# Designing a minibinder against an N-acetyltransferase domain

One glutamate on this N-acetyltransferase domain-containing protein meets four side chains of the starting design, a 73-residue minibinder. A histidine and a tyrosine hydrogen-bond to it, while an arginine and a leucine rest against it. All structures and binding outcomes here come from evaluating computer models, not from measurement.

Target: MITYEWRGRFENVEVNVLHAEGFDHPVLDRDDWWAQVNRHSLGWVCARQDDELVGFVNVAWDGACHAFVLDTLVTSAVRRRGVGRQLIVHATEHARAAGCEWLHVDFDPHLRPFYFDSCGFRPTDAGLIALR

Starting binder: MSALEQLNEAFKEFRERMRAAPTASAKLAVVAEHEERISALPGEEIREAILKLLARHRRALEAGDLDVYPPRR

Structure prediction before any mutation:
Amino acid sequence: MITYEWRGRFENVEVNVLHAEGFDHPVLDRDDWWAQVNRHSLGWVCARQDDELVGFVNVAWDGACHAFVLDTLVTSAVRRRGVGRQLIVHATEHARAAGCEWLHVDFDPHLRPFYFDSCGFRPTDAGLIALR
Amino acid sequence: MSALEQLNEAFKEFRERMRAAPTASAKLAVVAEHEERISALPGEEIREAILKLLARHRRALEAGDLDVYPPRR
């Protein structure tokens, strides 16, 4: 059974490894995930099975009306079991409860079926400027 | 080569080989090979986290999960 915990405890190394798998990059030895989300995020969701972190989503916000889905991560070991959708369901419910008016996401085109069809995000025009 | 660099080389190969493996049996062989390789490396905390992830992939494959590292397309 997979459990979902808003603002759940996690070790930085758990997120480091999950992030590296999800975004296909080297595991970074970051020691600041916990501090970062506690300082800048409305919250996050930990998905766990057998006490192992199998999914994670970070929800940043402006402190008021806008929340932002960042770093949606699901290990390949549990894909297509609805974990990603459930992470977003929990993020949406808690952002709504916090008084946010909008939950935002930005993603690569191959994720359109997940975010638009599975999660129900409304398409809109958006843009990115690379700062590096 | 640092412990983190060695772990990352092995973990990158694991991901590449898993994506390339055509069957659950081939994927299980990749997991077993990398469990052995990574267990022999330094970097206790990161190594153990990677090994947990590999073990979960093995259990999913053994349970018949066909969506572990699905083909890209």

That glutamate is the target's E21. The target also offers a hydrophobic patch (V13, V17 and V27), the acidic D24 and E52, and a loop spanning T75 to R80. The binder covers these with helix 1, helix 3 and its tail loop. Each step makes substitutions in the best binder so far, called the parent sequence.

1. Would H57->N with D67->S likely compromise the binder's hold on the target? Yes, the predicted loss is large. In the parent sequence, H57 on helix 3 hydrogen-bonds to target E21 and lies against S76 and A77, while D67 in the tail forms a salt bridge with target R80. The variant cannot be placed reliably, so its contacts are unknown. The shorter asparagine may not reach E21, and serine has no charge to offer R80.

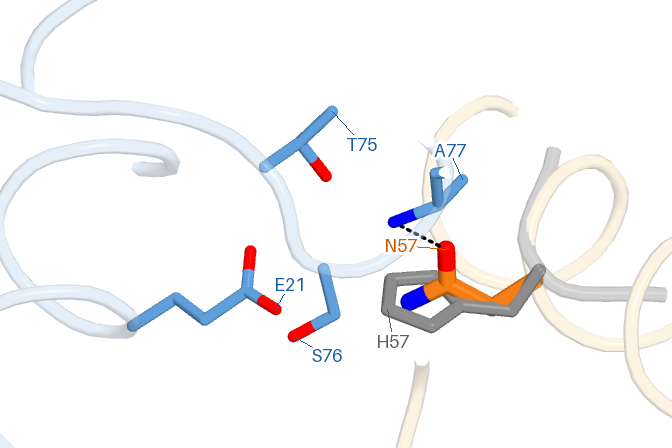
H57->N near target E21, S76 and A77, with the old side chain gray, the new one orange and target residues blue. Only one of the repeated predictions is pictured each time, with dashes for its possible hydrogen bonds; only those that persist from model to model count as bonds in the text.

2. Do I50->L and D67->P leave binding increased, decreased or unchanged? Decreased, by prediction. On helix 3, leucine touches target V17 as isoleucine does. Proline trades the salt bridge to target R80 for contact with S76, and the binder's nearby Y69 loses its hydrogen bond to target E21. These polar losses are a plausible cause.

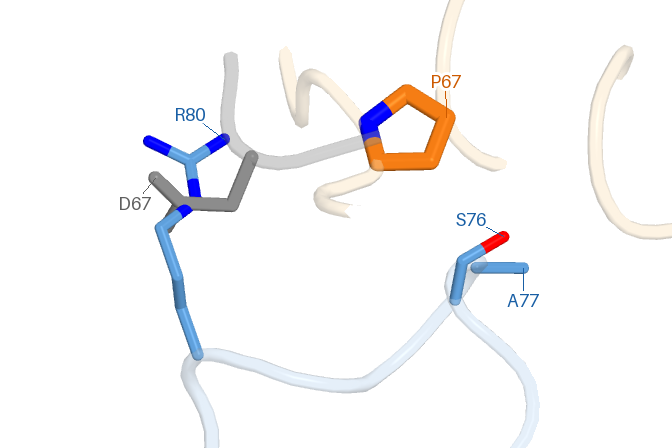
D67->P near target S76, A77 and R80, with the old binder laid onto the new pose.

3. How should the variant with R19->H and I46->M rank against the parent sequence? Below it in predicted binding. R19 on helix 1 pairs with target D24, whereas the shorter, mostly neutral histidine finds no lasting partner. On helix 3, methionine keeps target V13 and exchanges D29 for V27. The binder's R72 picks up a salt bridge to D24, but its E45 comes near the like-charged target E11.

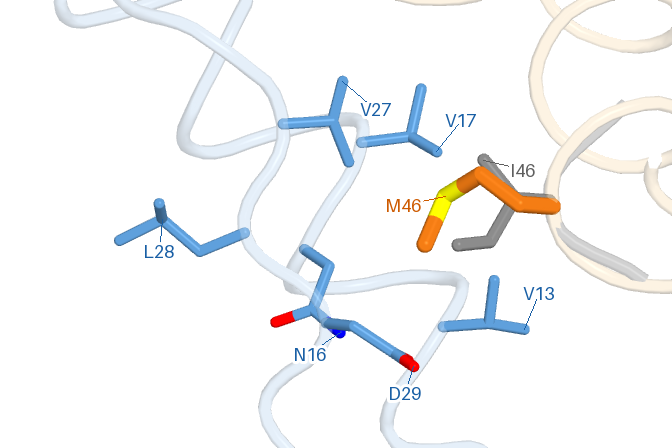
I46->M among target V13, V17, V27 and D29.

4. Is binding better after R15->S and H57->Y, or not? It is predicted to be far worse, and the model settles on no trustworthy arrangement. Serine cannot reproduce the salt bridge from R15 on helix 1 to target D24, and tyrosine may be too bulky for the histidine's place between target E21 and S76. Either could be responsible.

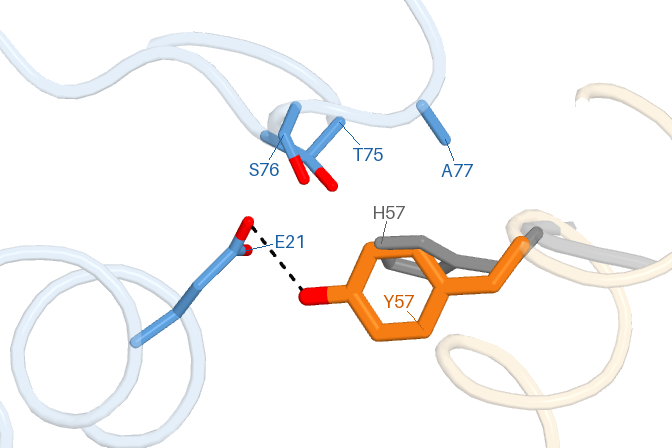
H57->Y beside target E21, T75, S76 and A77.

5. Should E45->R with I46->V be considered a gain-of-binding variant? No, predicted binding is about the same, and the parent sequence stays. Both helix 3 positions still touch target V13, although the smaller valine no longer reaches target D29. The tolerated charge reversal suggests that position 45 meets V13 through the hydrocarbon portion of its side chain.

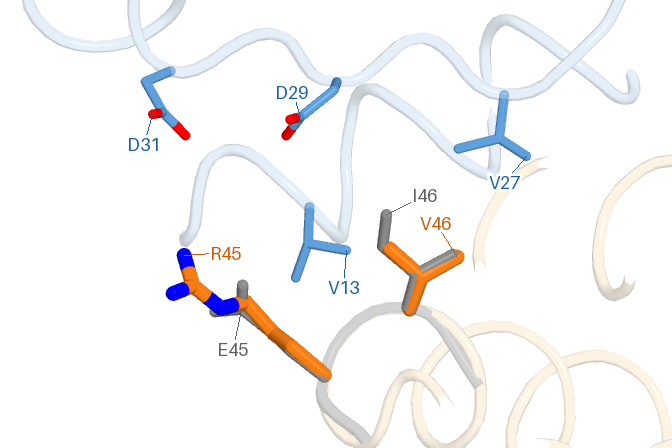
I46->V and E45->R with target V13, V27, D29 and D31.

6. Are F11->H and V68->W likely to loosen the binder's grip? Yes, severely, in the prediction. F11 on helix 1 sits on target V17 and V27, while V68 in the tail only grazes target S76 and A77. No dependable complex emerges. A polar histidine probably suits the two valines poorly, though the bulk of tryptophan could also matter.

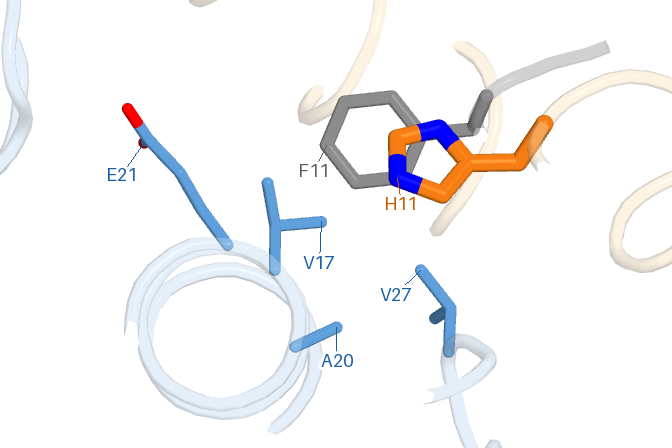
F11->H near target V17, A20, E21 and V27.

7. With N8->L and L53->N, does binding rise, fall or hold steady? Computed binding falls sharply, and the binder's position becomes uncertain. N8 on helix 1 hydrogen-bonds to the backbone of target V27, which a leucine side chain cannot do. L53 on helix 3 leans on target V17 and E21, where asparagine would offer less hydrophobic surface.

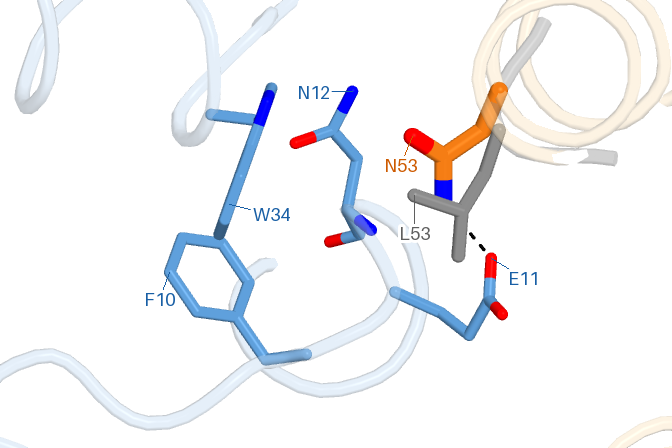
L53->N with target F10, E11, N12 and W34, the old binder overlaid on the new pose.

8. Where does K12->L with D65->Y rank against the parent sequence? Above it in predicted binding, so both substitutions are carried forward. D65 in the tail only brushes the target, but tyrosine lies along target A77, V78, R79 and R81 and hydrogen-bonds to the backbone of R79 and R80. On helix 1, position 12 goes from no lasting contact to a faint touch on target D24. The tyrosine looks the likelier contributor, though neither is tested alone.

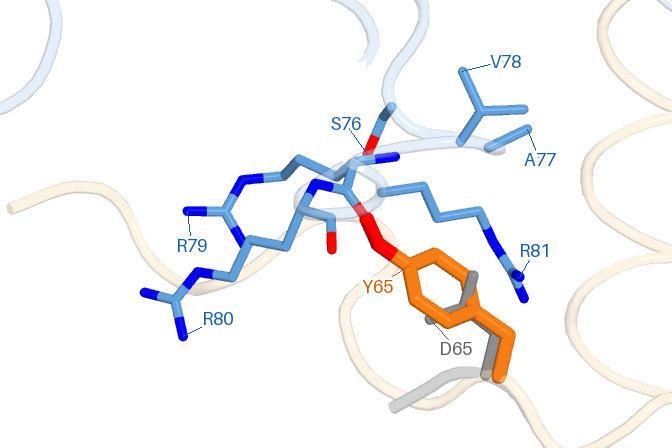
D65->Y beside the target stretch from S76 to R81.

9. Does binding improve after L4->E and P70->D? No, it is expected to be much worse. In the parent sequence, L4 on helix 1 contacts target D29, and P70 in the tail contacts target R79. Glutamate might repel D29, and losing the rigid proline might loosen the tail, but there is no reliable placement to check either idea against.

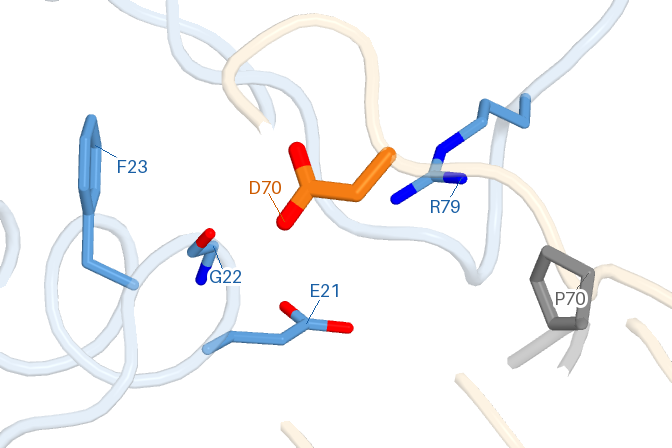
P70->D with target E21, G22, F23 and R79, the old binder overlaid on the new pose.

10. Do R19->K and A49->F count as a gain of binding? No, they bring a large predicted loss. Lysine preserves the salt bridge to target D24, although the binder's E16 now sits near that same acid. On helix 3, A49 touches target V13 and V17, whereas phenylalanine touches V13 and E14. The rigid ring may fit poorly, but these modest changes do not explain so large a drop.

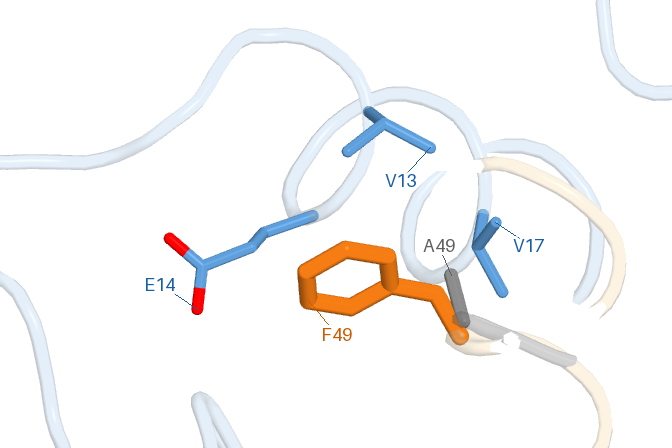
A49->F next to target V13, E14 and V17.

11. Would R19->H with H57->M weaken the hold on the target? Yes, the modelled hold is far weaker. Position 19 again loses its salt bridge to target D24. Methionine stays against target S76 and A77 but lacks the histidine's hydrogen bonds to E21 and the A77 backbone. Filling the space may not be enough here, though the two losses cannot be separated.

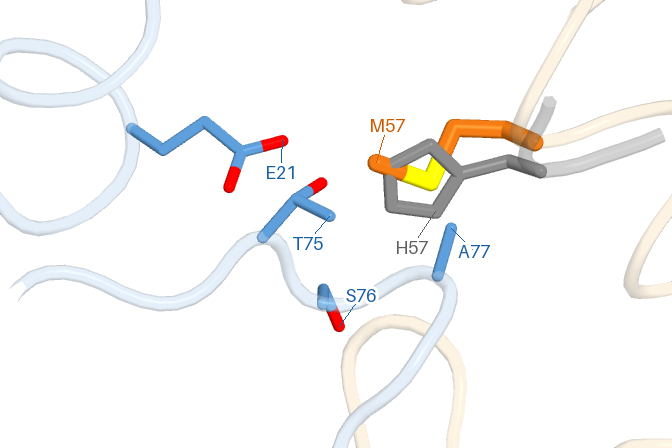
H57->M beside target E21, T75, S76 and A77.

12. Is binding increased, decreased or unchanged by A49->E and Y65->N? Increased, by prediction, and both join the parent sequence. Glutamate keeps target V13 and V17 and adds contact with E14, despite their like charges. Asparagine gives up the tyrosine's broad contact for a hydrogen bond to the backbone of target A77, and the binder's R56 moves its hydrogen bonding from target Q49 to T75. The contacts do not clearly account for the gain.

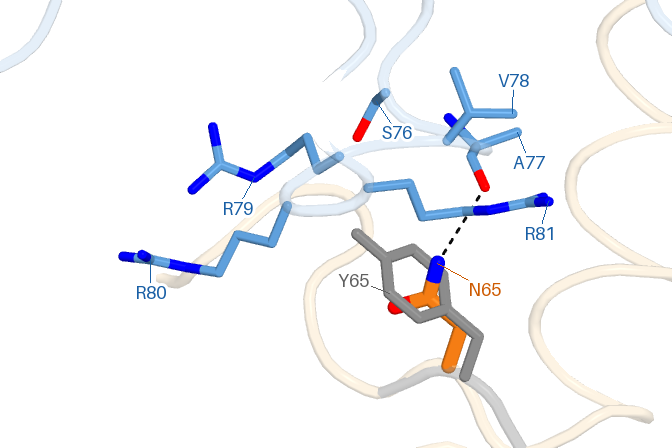
Y65->N beside the target stretch from S76 to R81.

13. How does V68->P with Y69->F compare with the parent sequence? It ranks far below in computed binding. Y69 in the tail hydrogen-bonds to target E21 and, through its own backbone, to target S76. Phenylalanine keeps no stable contact, and proline loses the valine's light touch on target S76 and A77. The missing hydroxyl may release the tail, or proline may bend it away.

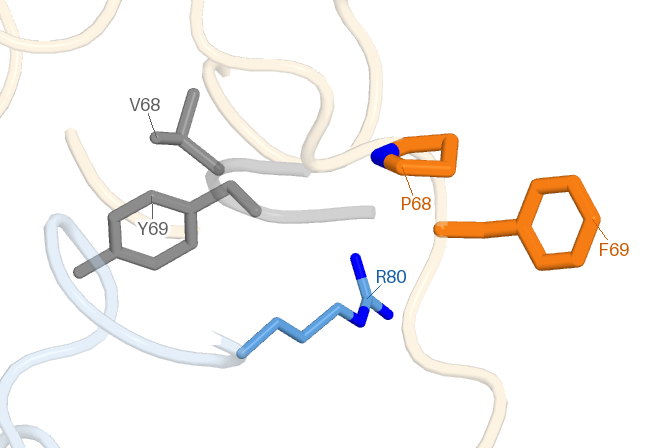
Y69->F and V68->P with target R80, the old binder overlaid on the new pose.

14. Is binding any better with L4->M and N8->W? No, the prediction is far worse. Methionine shifts from the leucine's glancing contact with target V27 and D29 to L28. Tryptophan reaches target A20, P26 and L28 but forfeits the hydrogen bond to the V27 backbone. The binder's F11 also leaves target V17 and V27, suggesting that the added bulk displaces helix 1.

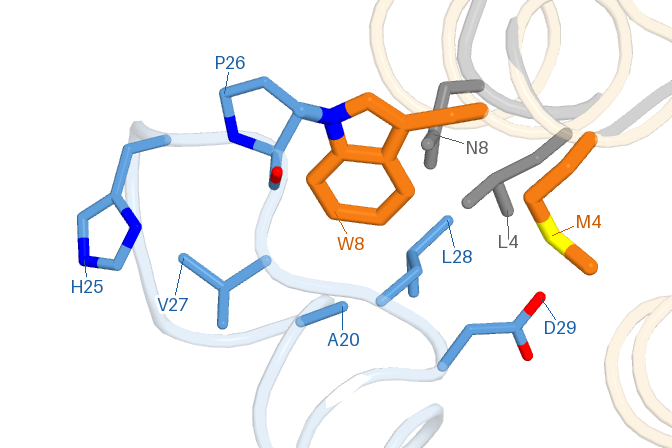
N8->W and L4->M with target A20 and the loop from H25 to D29.

15. Is L12->R with V68->K a gain-of-binding variant? No, it loses heavily in the model. L12 only skims target H25 and P26, as V68 does target S76 and A77, and neither replacement holds a contact. The binder shifts, losing hydrogen bonds from its R15 to the target H25 backbone and from its R56 to target T75. Why these peripheral changes move it is unclear.

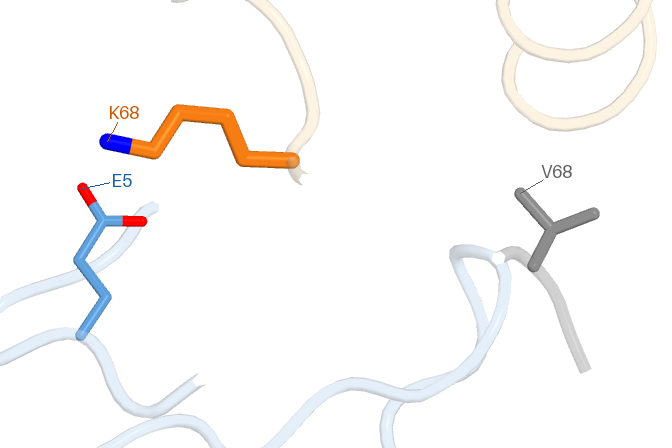
V68->K with target E5, the old binder overlaid on the new pose.

16. Would I46->V and N65->D likely compromise the hold? Yes, it is predicted to weaken. I46 spans target V13, V27 and D29, while valine keeps only V27. Aspartate loses the hydrogen bond to the target A77 backbone, and the binder's D67 loses its backbone bond to target R79. Since valine is tolerated in step 5, suspicion leans toward the aspartate, although the surrounding sequence differs.

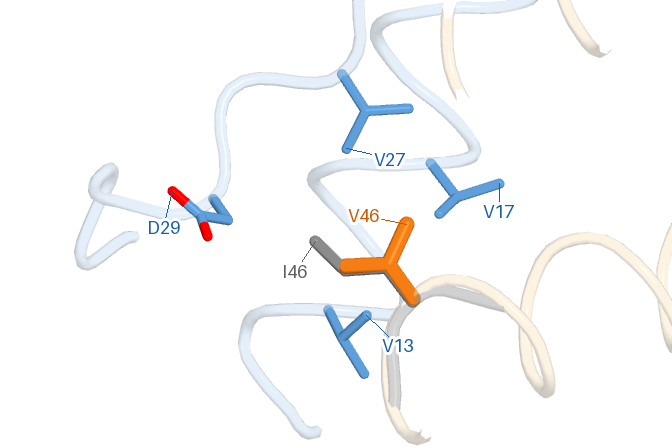
I46->V among target V13, V17, V27 and D29.

17. Do F11->L and N65->F raise binding, lower it or leave it alone? They lower it, according to the model. Leucine hardly reaches target V27, where the phenylalanine ring covers both V17 and V27. At position 65, phenylalanine rests on target R81 but cannot supply the asparagine's hydrogen bond to A77. Both losses may contribute.

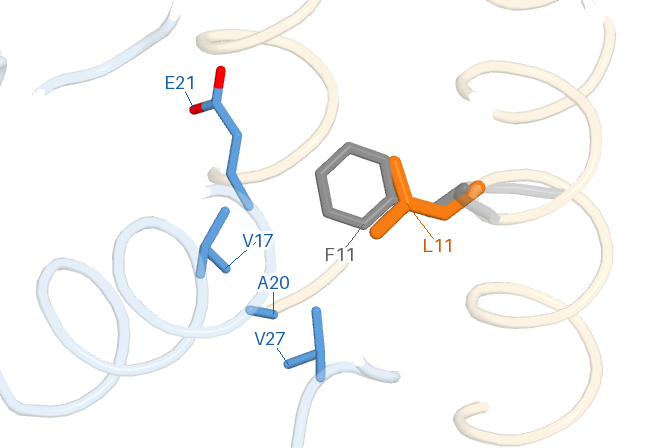
F11->L near target V17, A20, E21 and V27.

The best design is the one from step 12, which is predicted to bind far better than the start and has a confidently modelled interface. Its net substitutions are K12->L, A49->E and D65->N.

Final binder: MSALEQLNEAFLEFRERMRAAPTASAKLAVVAEHEERISALPGEEIREEILKLLARHRRALEAGNLDVYPPRR

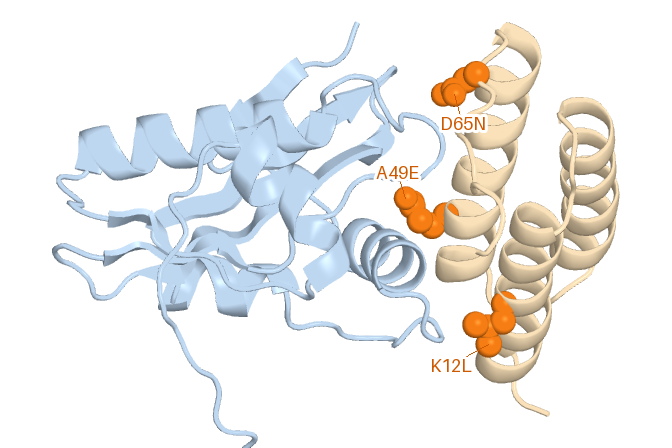
The final complex, with the target pale blue, the binder pale orange and side chains that differ from the start as orange spheres.

What does this target want from a binder? Every step changes two positions, so lessons about single residues are inferences. The predictions favor hydrogen-bonding partners for target E21, supplied by the binder's H57 and Y69, which also lie against target S76. They favor an aromatic F11 and a branched aliphatic residue at binder position 46 over the target's valines, with the small, polar N8 bonding to the target V27 backbone. The best model also pairs binder R15 and R19 with target D24, binder D67 with target R80, and binder R56 and R59, which are never varied, with target E52.

Binder position 65 offers room to change: both predicted gains include a neutral, polar side chain there that hydrogen-bonds to the backbone of the target loop. Position 49 accommodates alanine or glutamate. The predictions disfavor variants that remove the hydrogen bonds to target E21 or the existing salt bridges, put large rings at binder positions 8 or 49, or disturb the tail from V68 to P70.